Our target is an AraC effector-binding domain-containing protein from Caulobacter, or possibly a single domain of it.

The target sequence: MTHSAHPPPALTGEPRIEQSPPLRLVGLARDYALDDPGMLAALPRQWAEFAPRMLGLAHQGTLVAFGVALPTNDPSRLRYMAAVPASPGPQPEDLEVLDLPAGSYLVHPHLGHVSTLYRTVEGACAGLEAPAGKPGFLEYYGPGFDPETGLGDLEVWTPLEDQR

The starting design, a 77-residue minibinder with three helices: SNEEIIEELAEEAYEKIEEVIENEDDEEEIEEKITEILQDFYEKVKRNVSPKYFFAVFGLFSVSVIILRWLRRRRRR

Here is the predicted structure of the unmutated complex.
């Protein structure tokens, strides 16, 4: 963390293009009506309900998490998944599995406190719609994220068109 | 329960965020006030719930922006 009398560093780093192998995620997915005022608090609750399961799903103490904004057939509704990468083998039947094919992503590093991540999401998604059938964006919470400081290993991924 | 505490804190934060959006016209002022509200929420979660629930804040920080964008689109119609 930088302590300075000068303005803090930029909140969003230079984006890069990354090629992702196939990614299997396991977690809780829920649909929300955007015009329901109660839904704003329901998303932190969704993460709170998933949180006790996350440590049991982690690979040997390495915790990586994803928040995934998923398309629906209804523009007034959002589907959101709180997830971790799946371990090999069968997954718990009470959790959902999302398989993302190999693909290209524009990755925006988030350099600030997690409370400002929304600004990187806003910038990354500005004026763009996700390619058909792909997530709107992914939040990436990497193994270097420190819950005490709220800093480290934060990224926003947006899918790019396939290059066929 | 920890889930209920987090939900209640999130409701308080979102009520304040809605007030800022309704009462402020300056985009920089809006961003500053939202950031303060979200940092306050983060600190309240840290003080009031067990550490394994700290990840509950993940959904607030990104989804707020999605919801605000969708609400703004509805207001423009």
């Amino acid at each position: 963390m930088t302590h300075s009398a000068h303005p803090p560093p930029a909140l969003t780093g230079e984006p890069r293009i990354e090629q992702s192998p196939p990614l299997r995620l396991v977690g809780l997915a829920r649909d929300y009506a955007l015009d329901d005022p109660g839904m704003l608090a329901a998303l932190p609750r969704q993460w709170a309900e998933f949180a006790p399961r996350m440590l049991g799903l982690a690979h040997q103490g390495t915790l990586v998490a994803f928040g995934v904004a998923l398309p629906t057939n209804d523009p007034s509704r959002l589907r959101y998944m709180a997830a971790v990468p799946a371990s090999p083998g069968p997954q718990p039947e009470d959790l959902e599995v999302l398989d993302l094919p190999a693909g290209s992503y524009l990755v925006h590093p988030h350099l600030g406190h997690v409370s400002t991540l929304y600004r990187t999401v806003e910038g990354a998604c500005a004026g763009l719609e996700a390619p058909a059938g792909k997530p709107g964006f992914l939040e990436y919470y990497g193994p270097g994220f420190d819950p005490e400081t709220g800093l480290g290993d934060l990224e926003v991924w947006t899918p790019l068109e396939d290059q066929r | 329960s920890n889930e209920e505490i987090i939900e209640e804190l999130a409701e308080e934060a979102y009520e304040k965020i809605e007030e800022v959006i309704e009462n402020e016209d300056d985009e920089e002022e809006i961003e500053e006030k939202i950031t303060e509200i979200l940092q306050d929420f983060y600190e309240k979660v840290k003080r009031n719930v067990s550490p394994k629930y700290f990840f509950a804040v993940f959904g607030l920080f990104s989804v707020s922006v999605i919801i605000l964008r969708w609400l703004r689109r509805r207001r423009r119609r």

The site takes in a helical stretch of the target from L40 to M54, a second region from H113 to E122, strand residues such as Y80, E139 and Y141, and a loop from F145 to G150. All structures and changes in binding here are computed, and none is measured at the bench. Mutations always belong to the binder, and each variant is compared with the parent, the best design up to that point.

Does K52E cost us anything in predicted binding to the target? No, binding holds, and we keep the parent. Lysine and glutamate alike only graze the target's A51 and P52 from helix 3, so the reversed charge seems to have little to act on.

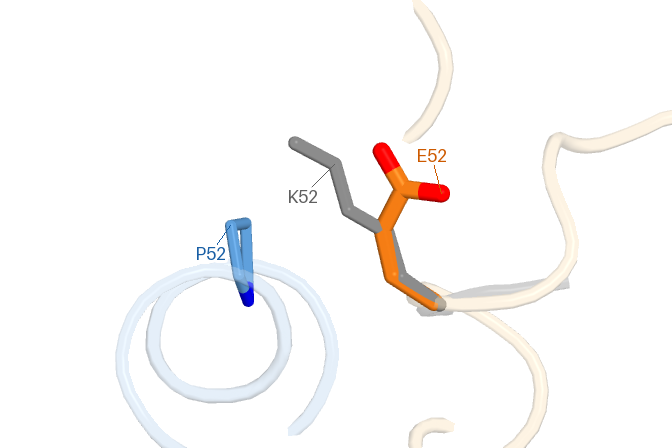
K52E near target P52, with the old side chain in gray, the new one in orange and target residues in blue. Here and below, any dashes link polar atoms that lie close in one sampled model; the text counts only contacts that most of the models share.

What happens to binding when the binder carries E18A+K46Y+Y53M? It is predicted to deteriorate, so the parent stays. Position 18 has no lasting contact either way. On helix 2, K46 donates a hydrogen bond to the backbone of target E148, whereas tyrosine merely rests against P147 and E148. On helix 3, Y53 lies against target P52, and methionine meets A48 instead. Either change could be responsible.

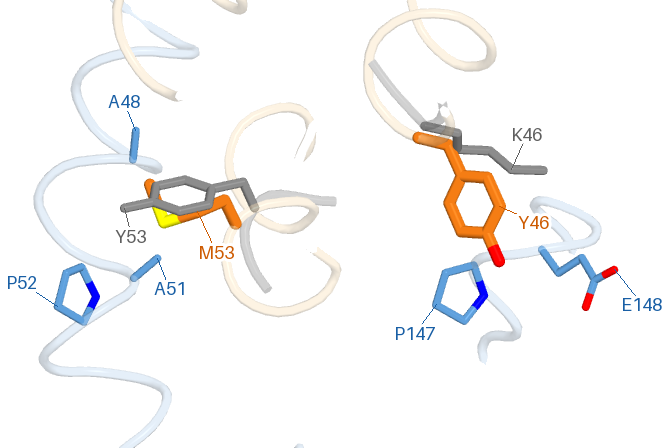
Y53M and K46Y with target A48, A51, P52, P147 and E148.

Tighter or looser predicted binding after E7Q? Neither, really, and the parent stands. E7, on helix 1, forms a salt bridge with target R45. Glutamine still leans on that arginine and hydrogen-bonds to it, which suggests that a neutral polar partner serves about as well.

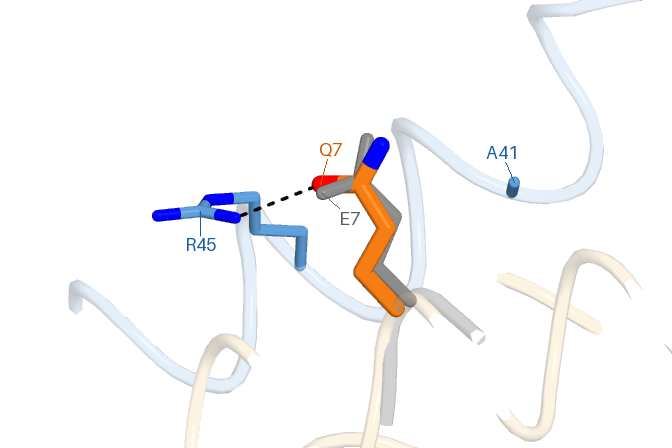
E7Q beside target A41 and R45.

Hypothetically, would L38F+F55Y+R74Y make this binder worse or better? Neither, by the prediction, so we leave these behind. At 38, phenylalanine meets target S115 and Y118 just as leucine does. At 55, tyrosine retains target M54 and L63 and also reaches F145 and P147, while position 74 stays clear of the interface. More contacts need not mean a better design.

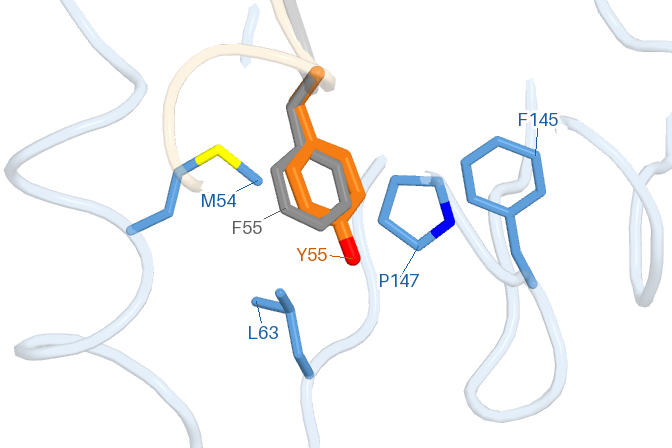
F55Y among target M54, L63, F145 and P147.

Does L38F by itself cost us anything? No, modelled binding holds, and the parent is unchanged. The ring covers the same target S115 and Y118, although binder K46 no longer nestles against target E148. This spot on helix 2 apparently accepts either hydrophobic side chain.

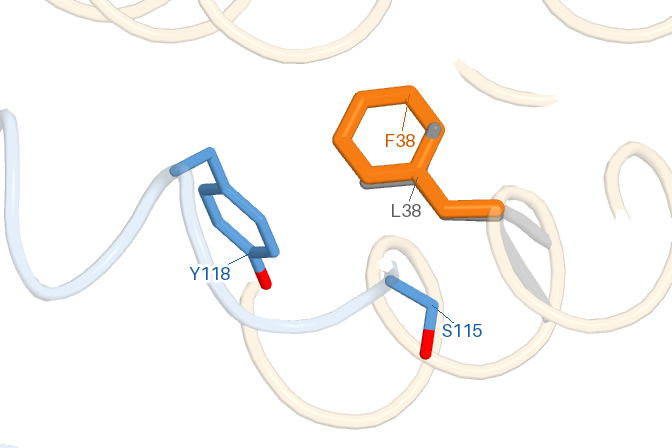
L38F against target S115 and Y118.

What happens to binding with T35D? It is predicted to improve, and this variant becomes the parent. On helix 2, threonine touches target T116 and hydrogen-bonds to Y118. Aspartate keeps that bond, lies against Y118 and adds a salt bridge to R119. Binder Q39 also gains hydrogen bonds to target H113 and S115, and binder F54 meets E148. A carboxylate that satisfies both the tyrosine and the arginine plausibly seats the helix better.

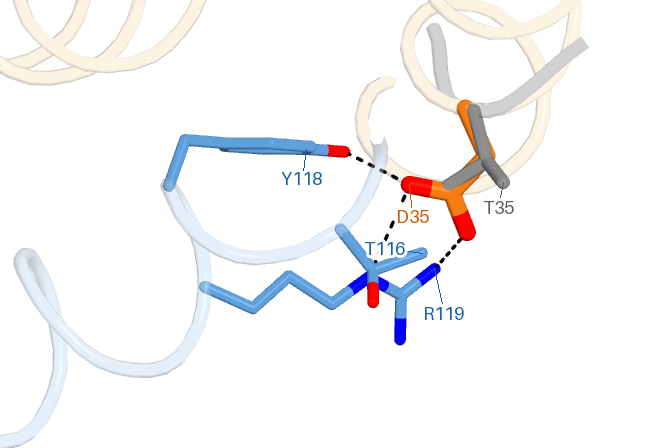
T35D with target T116, Y118 and R119.

Tighter or looser after S62Q? Looser, the prediction says, so we keep serine. From helix 3, its short hydroxyl side chain hydrogen-bonds to target E139. The longer glutamine gives up that bond and lies against target L43 and Y80. Binder I66 picks up target L34 while binder E3 loses E49, but the likeliest cause is the broken hydrogen bond.

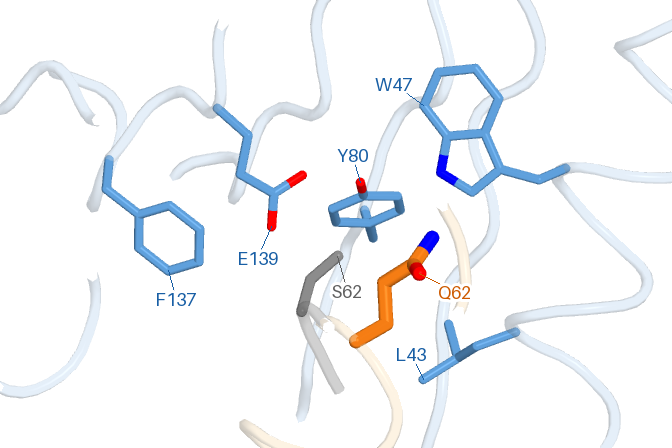
S62Q among target L43, W47, Y80, F137 and E139.

Would E3F+Y14T+G59F, hypothetically, make the binder worse or better? Far worse in the prediction, and the parent stays. On helix 1, position 3 still meets target A48 and E49, and position 14 still meets L40. On helix 3, however, a glycine that just brushes target L43 and W47 becomes a ring pressing on W47. The binder settles differently, and its E31 loses the salt bridge to target R119. Crowding at 59 is a reasonable suspect, though it is not tested alone.

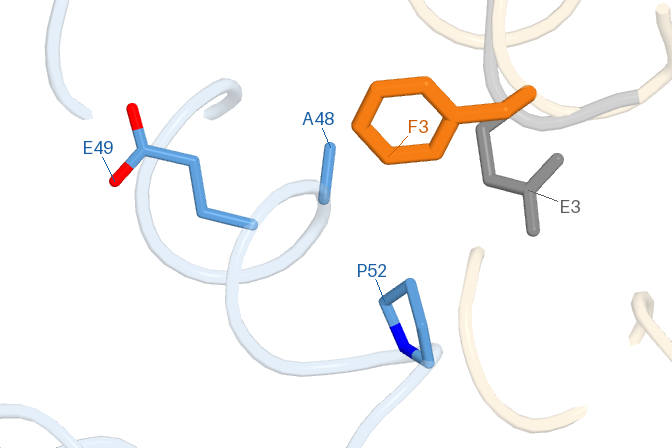
E3F near target A48, E49 and P52, with the old binder laid onto the new pose.

Does E32D cost us any predicted binding? No, it holds steady, and we keep the parent. Glutamate at this helix 2 position hardly reaches target R119, while aspartate forms a salt bridge with it. Binder E31 and D35 already pair with that arginine, so another acid may have little to add.

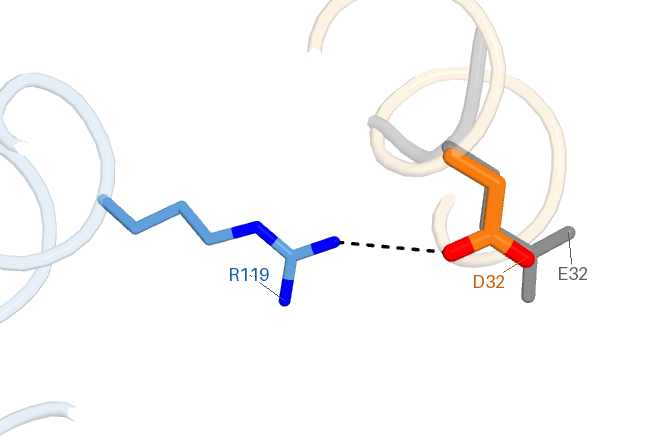
E32D beside target R119.

What happens when the binder carries Y14V+F55V+W70H? Binding is expected to improve, and all three mutations enter the parent. Valine at 14 maintains the contact with target L40. In the outgoing parent, F55 spans target M54, L63, F145 and P147; the smaller valine keeps M54 and tucks against W47 and A51. Histidine at 70 gives up tryptophan's contact with target L34, and binder F54 loses E148. A snugger fit at 55 might explain the gain, but we cannot divide the credit.

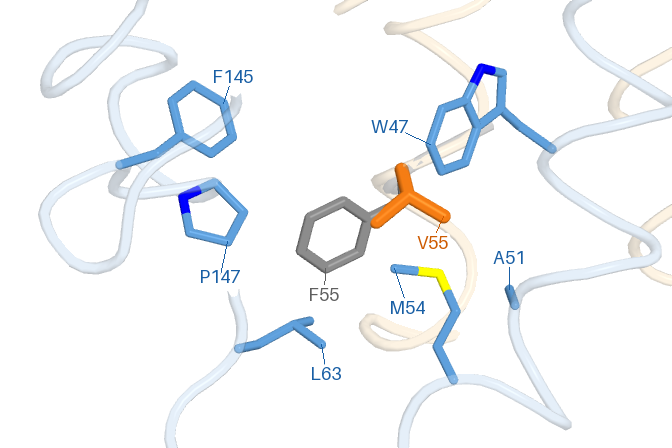
F55V with target W47, A51, M54, L63, F145 and P147.

Tighter or looser modelled binding after F58P? Looser, so phenylalanine stays. Its ring projects from helix 3 into a hydrophobic cluster of target W47, V114, Y141 and F145, of which proline reaches only Y141. Binder V55 also slips off target W47 and A51, and binder Y42 loses its hydrogen bond to the G150 backbone. Lost ring packing probably matters, and proline may distort the helix too.

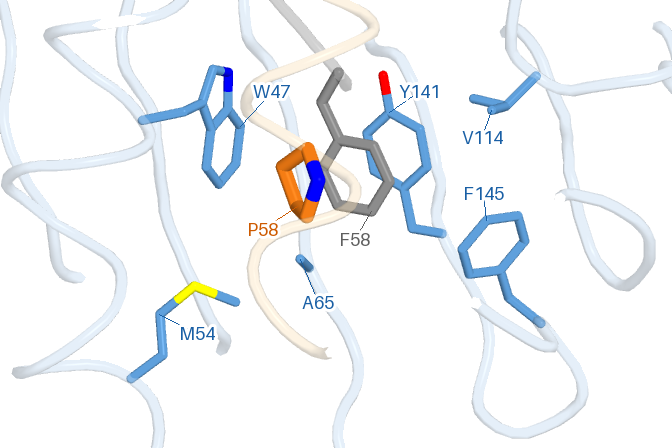
F58P amid target W47, M54, A65, V114, Y141 and F145.

Hypothetically, is the binder worse or better with I6V+V14I+F58N? It is predicted to be far worse, and the parent stands. The helix 1 changes look mild: valine at 6 keeps target P44 and A48, and isoleucine at 14 adds A41 to L40. The small, polar asparagine at 58, though, holds none of the ring's contacts, and the binder moves on the target. The vacated cluster is the likely cause.

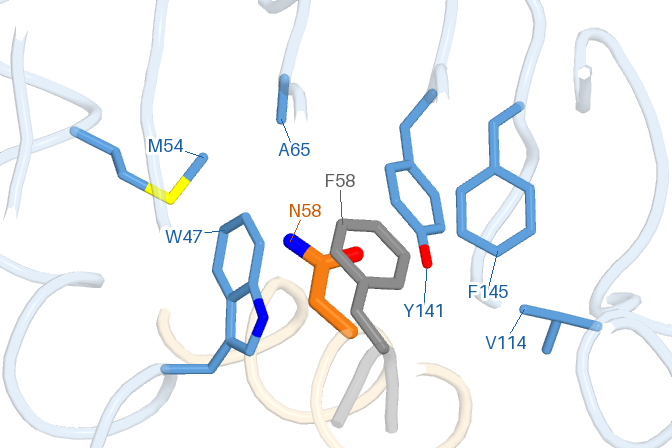
F58N amid target W47, M54, A65, V114, Y141 and F145.

Does E7P+E31Q+F58I cost us anything? Yes, a great deal of predicted binding, so none of it is kept. Proline at 7 loses the salt bridge to target R45 and puts a poor helix former in helix 1. Glutamine at 31 keeps a backbone hydrogen bond with target Y118 but loses the bridge to R119. Isoleucine at 58 reaches target W47 and Y141, missing V114 and F145. Each could contribute.

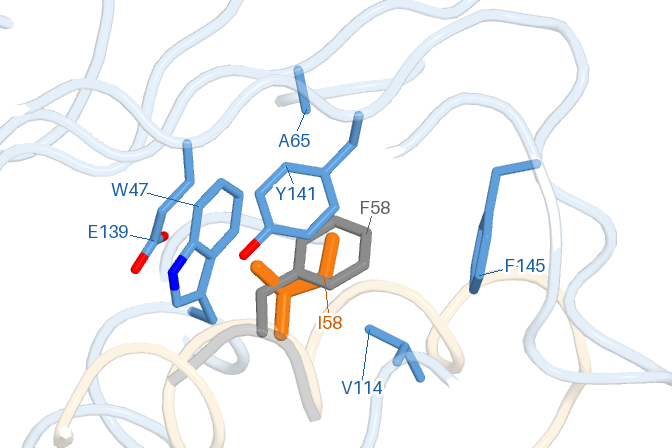
F58I with target W47, A65, V114, E139, Y141 and F145.

What happens to binding with E7I+K46I+G59S? It is predicted to deteriorate sharply, and the parent remains. Isoleucine at 7 touches target R45 without pairing with its charge. Isoleucine at 46 meets target P147 but cannot supply lysine's hydrogen bond to E148. Serine at 59 finds no lasting contact, and the binder is displaced. Both replacements of G59 thus accompany a changed placement, hinting that space is tight there, though other mutations come along each time.

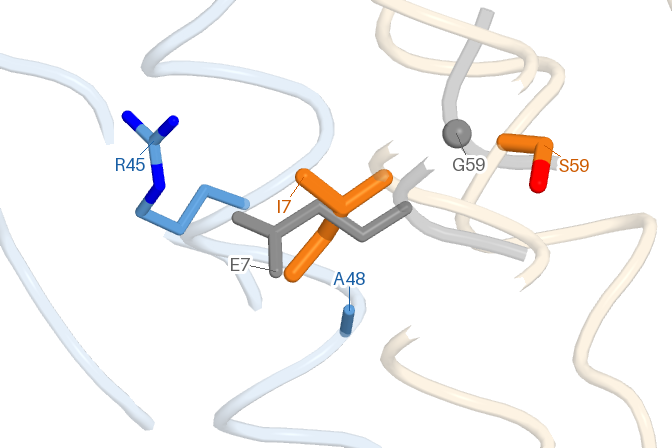
G59S and E7I, shown with target R45 and A48 and the old binder laid onto the new pose.

Tighter or looser after I6E+K52E+F58K? Much looser, as modelled, so the parent stays. Glutamate at 6 brings a charge against target A41 and P44, where isoleucine covers P44 and A48. Position 52, whose mutation alone makes little difference, is now out of contact. Lysine at 58 runs along target W47, M54, A65 and Y141 and makes a backbone hydrogen bond with Y141, but loses V114 and F145. Placing charges in such nonpolar surroundings is probably costly.

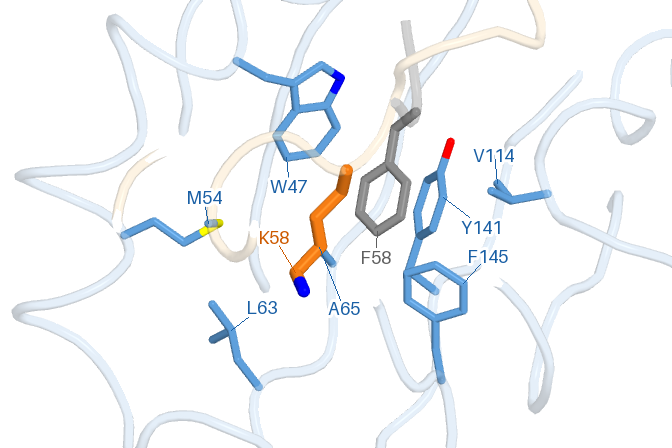
F58K with target W47, M54, L63, A65, V114, Y141 and F145.

Hypothetically, would E31N+Y42F+V63T make the binder worse or better? Better, by the prediction, and all three are carried forward. Asparagine at 31 gives up the salt bridge to target R119, but makes backbone hydrogen bonds with both Y118 and R119 and removes a negative charge near E122. Binder E28 now pairs with R119. Phenylalanine at 42 sheds tyrosine's hydrogen bonds to the target's P147, E148 and G150 backbone, keeps packing against H113, V114 and G150, and adds T149. Threonine at 63 exchanges target L40 for L43. Relieved repulsion may help, but E31Q also removes that charge in a variant that fares badly, and no mutation here is isolated.

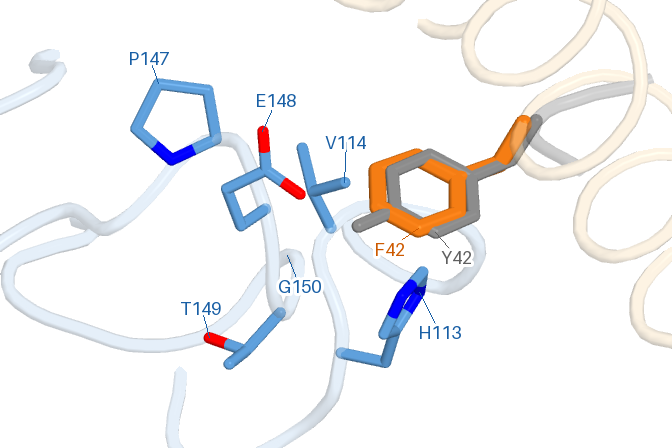
Y42F with target H113, V114, P147, E148, T149 and G150.

That variant is the best overall, carrying Y14V+E31N+T35D+Y42F+F55V+V63T+W70H. It is predicted to bind far better than the start, with a confidently modelled interface.

The final sequence: SNEEIIEELAEEAVEKIEEVIENEDDEEEINEKIDEILQDFFEKVKRNVSPKYFVAVFGLFSTSVIILRHLRRRRRR

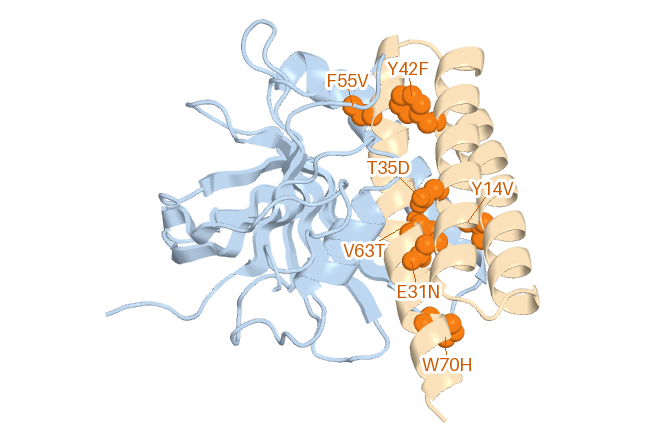
The whole final complex, with the target in pale blue, the binder in pale orange and side chains that differ from the start as orange spheres.

So what does this target want? The predictions favor phenylalanine at binder position 58, among target W47, Y141 and F145; every variant replacing it fares worse, although only proline is tested alone. They favor a short hydrogen-bonding side chain at 62 for target E139, and aspartate at 35 for Y118 and R119, the one gain traced to a single mutation.

Around these, the favored design places hydrophobic side chains at 6, 14, 38, 42 and 55, with leucine or phenylalanine serving at 38. Glutamate or glutamine at 7 suits target R45. With less certainty, since the evidence comes from combinations, the predictions favor asparagine at 31, lysine at 46 for the target's E148 backbone, and glycine at 59.

They argue against small or charged replacements at 58, a long side chain at 62, and probably added bulk at 59 or proline within the helices. Reversing the charge at 52 or adding one more salt bridge to target R119 is expected to gain little.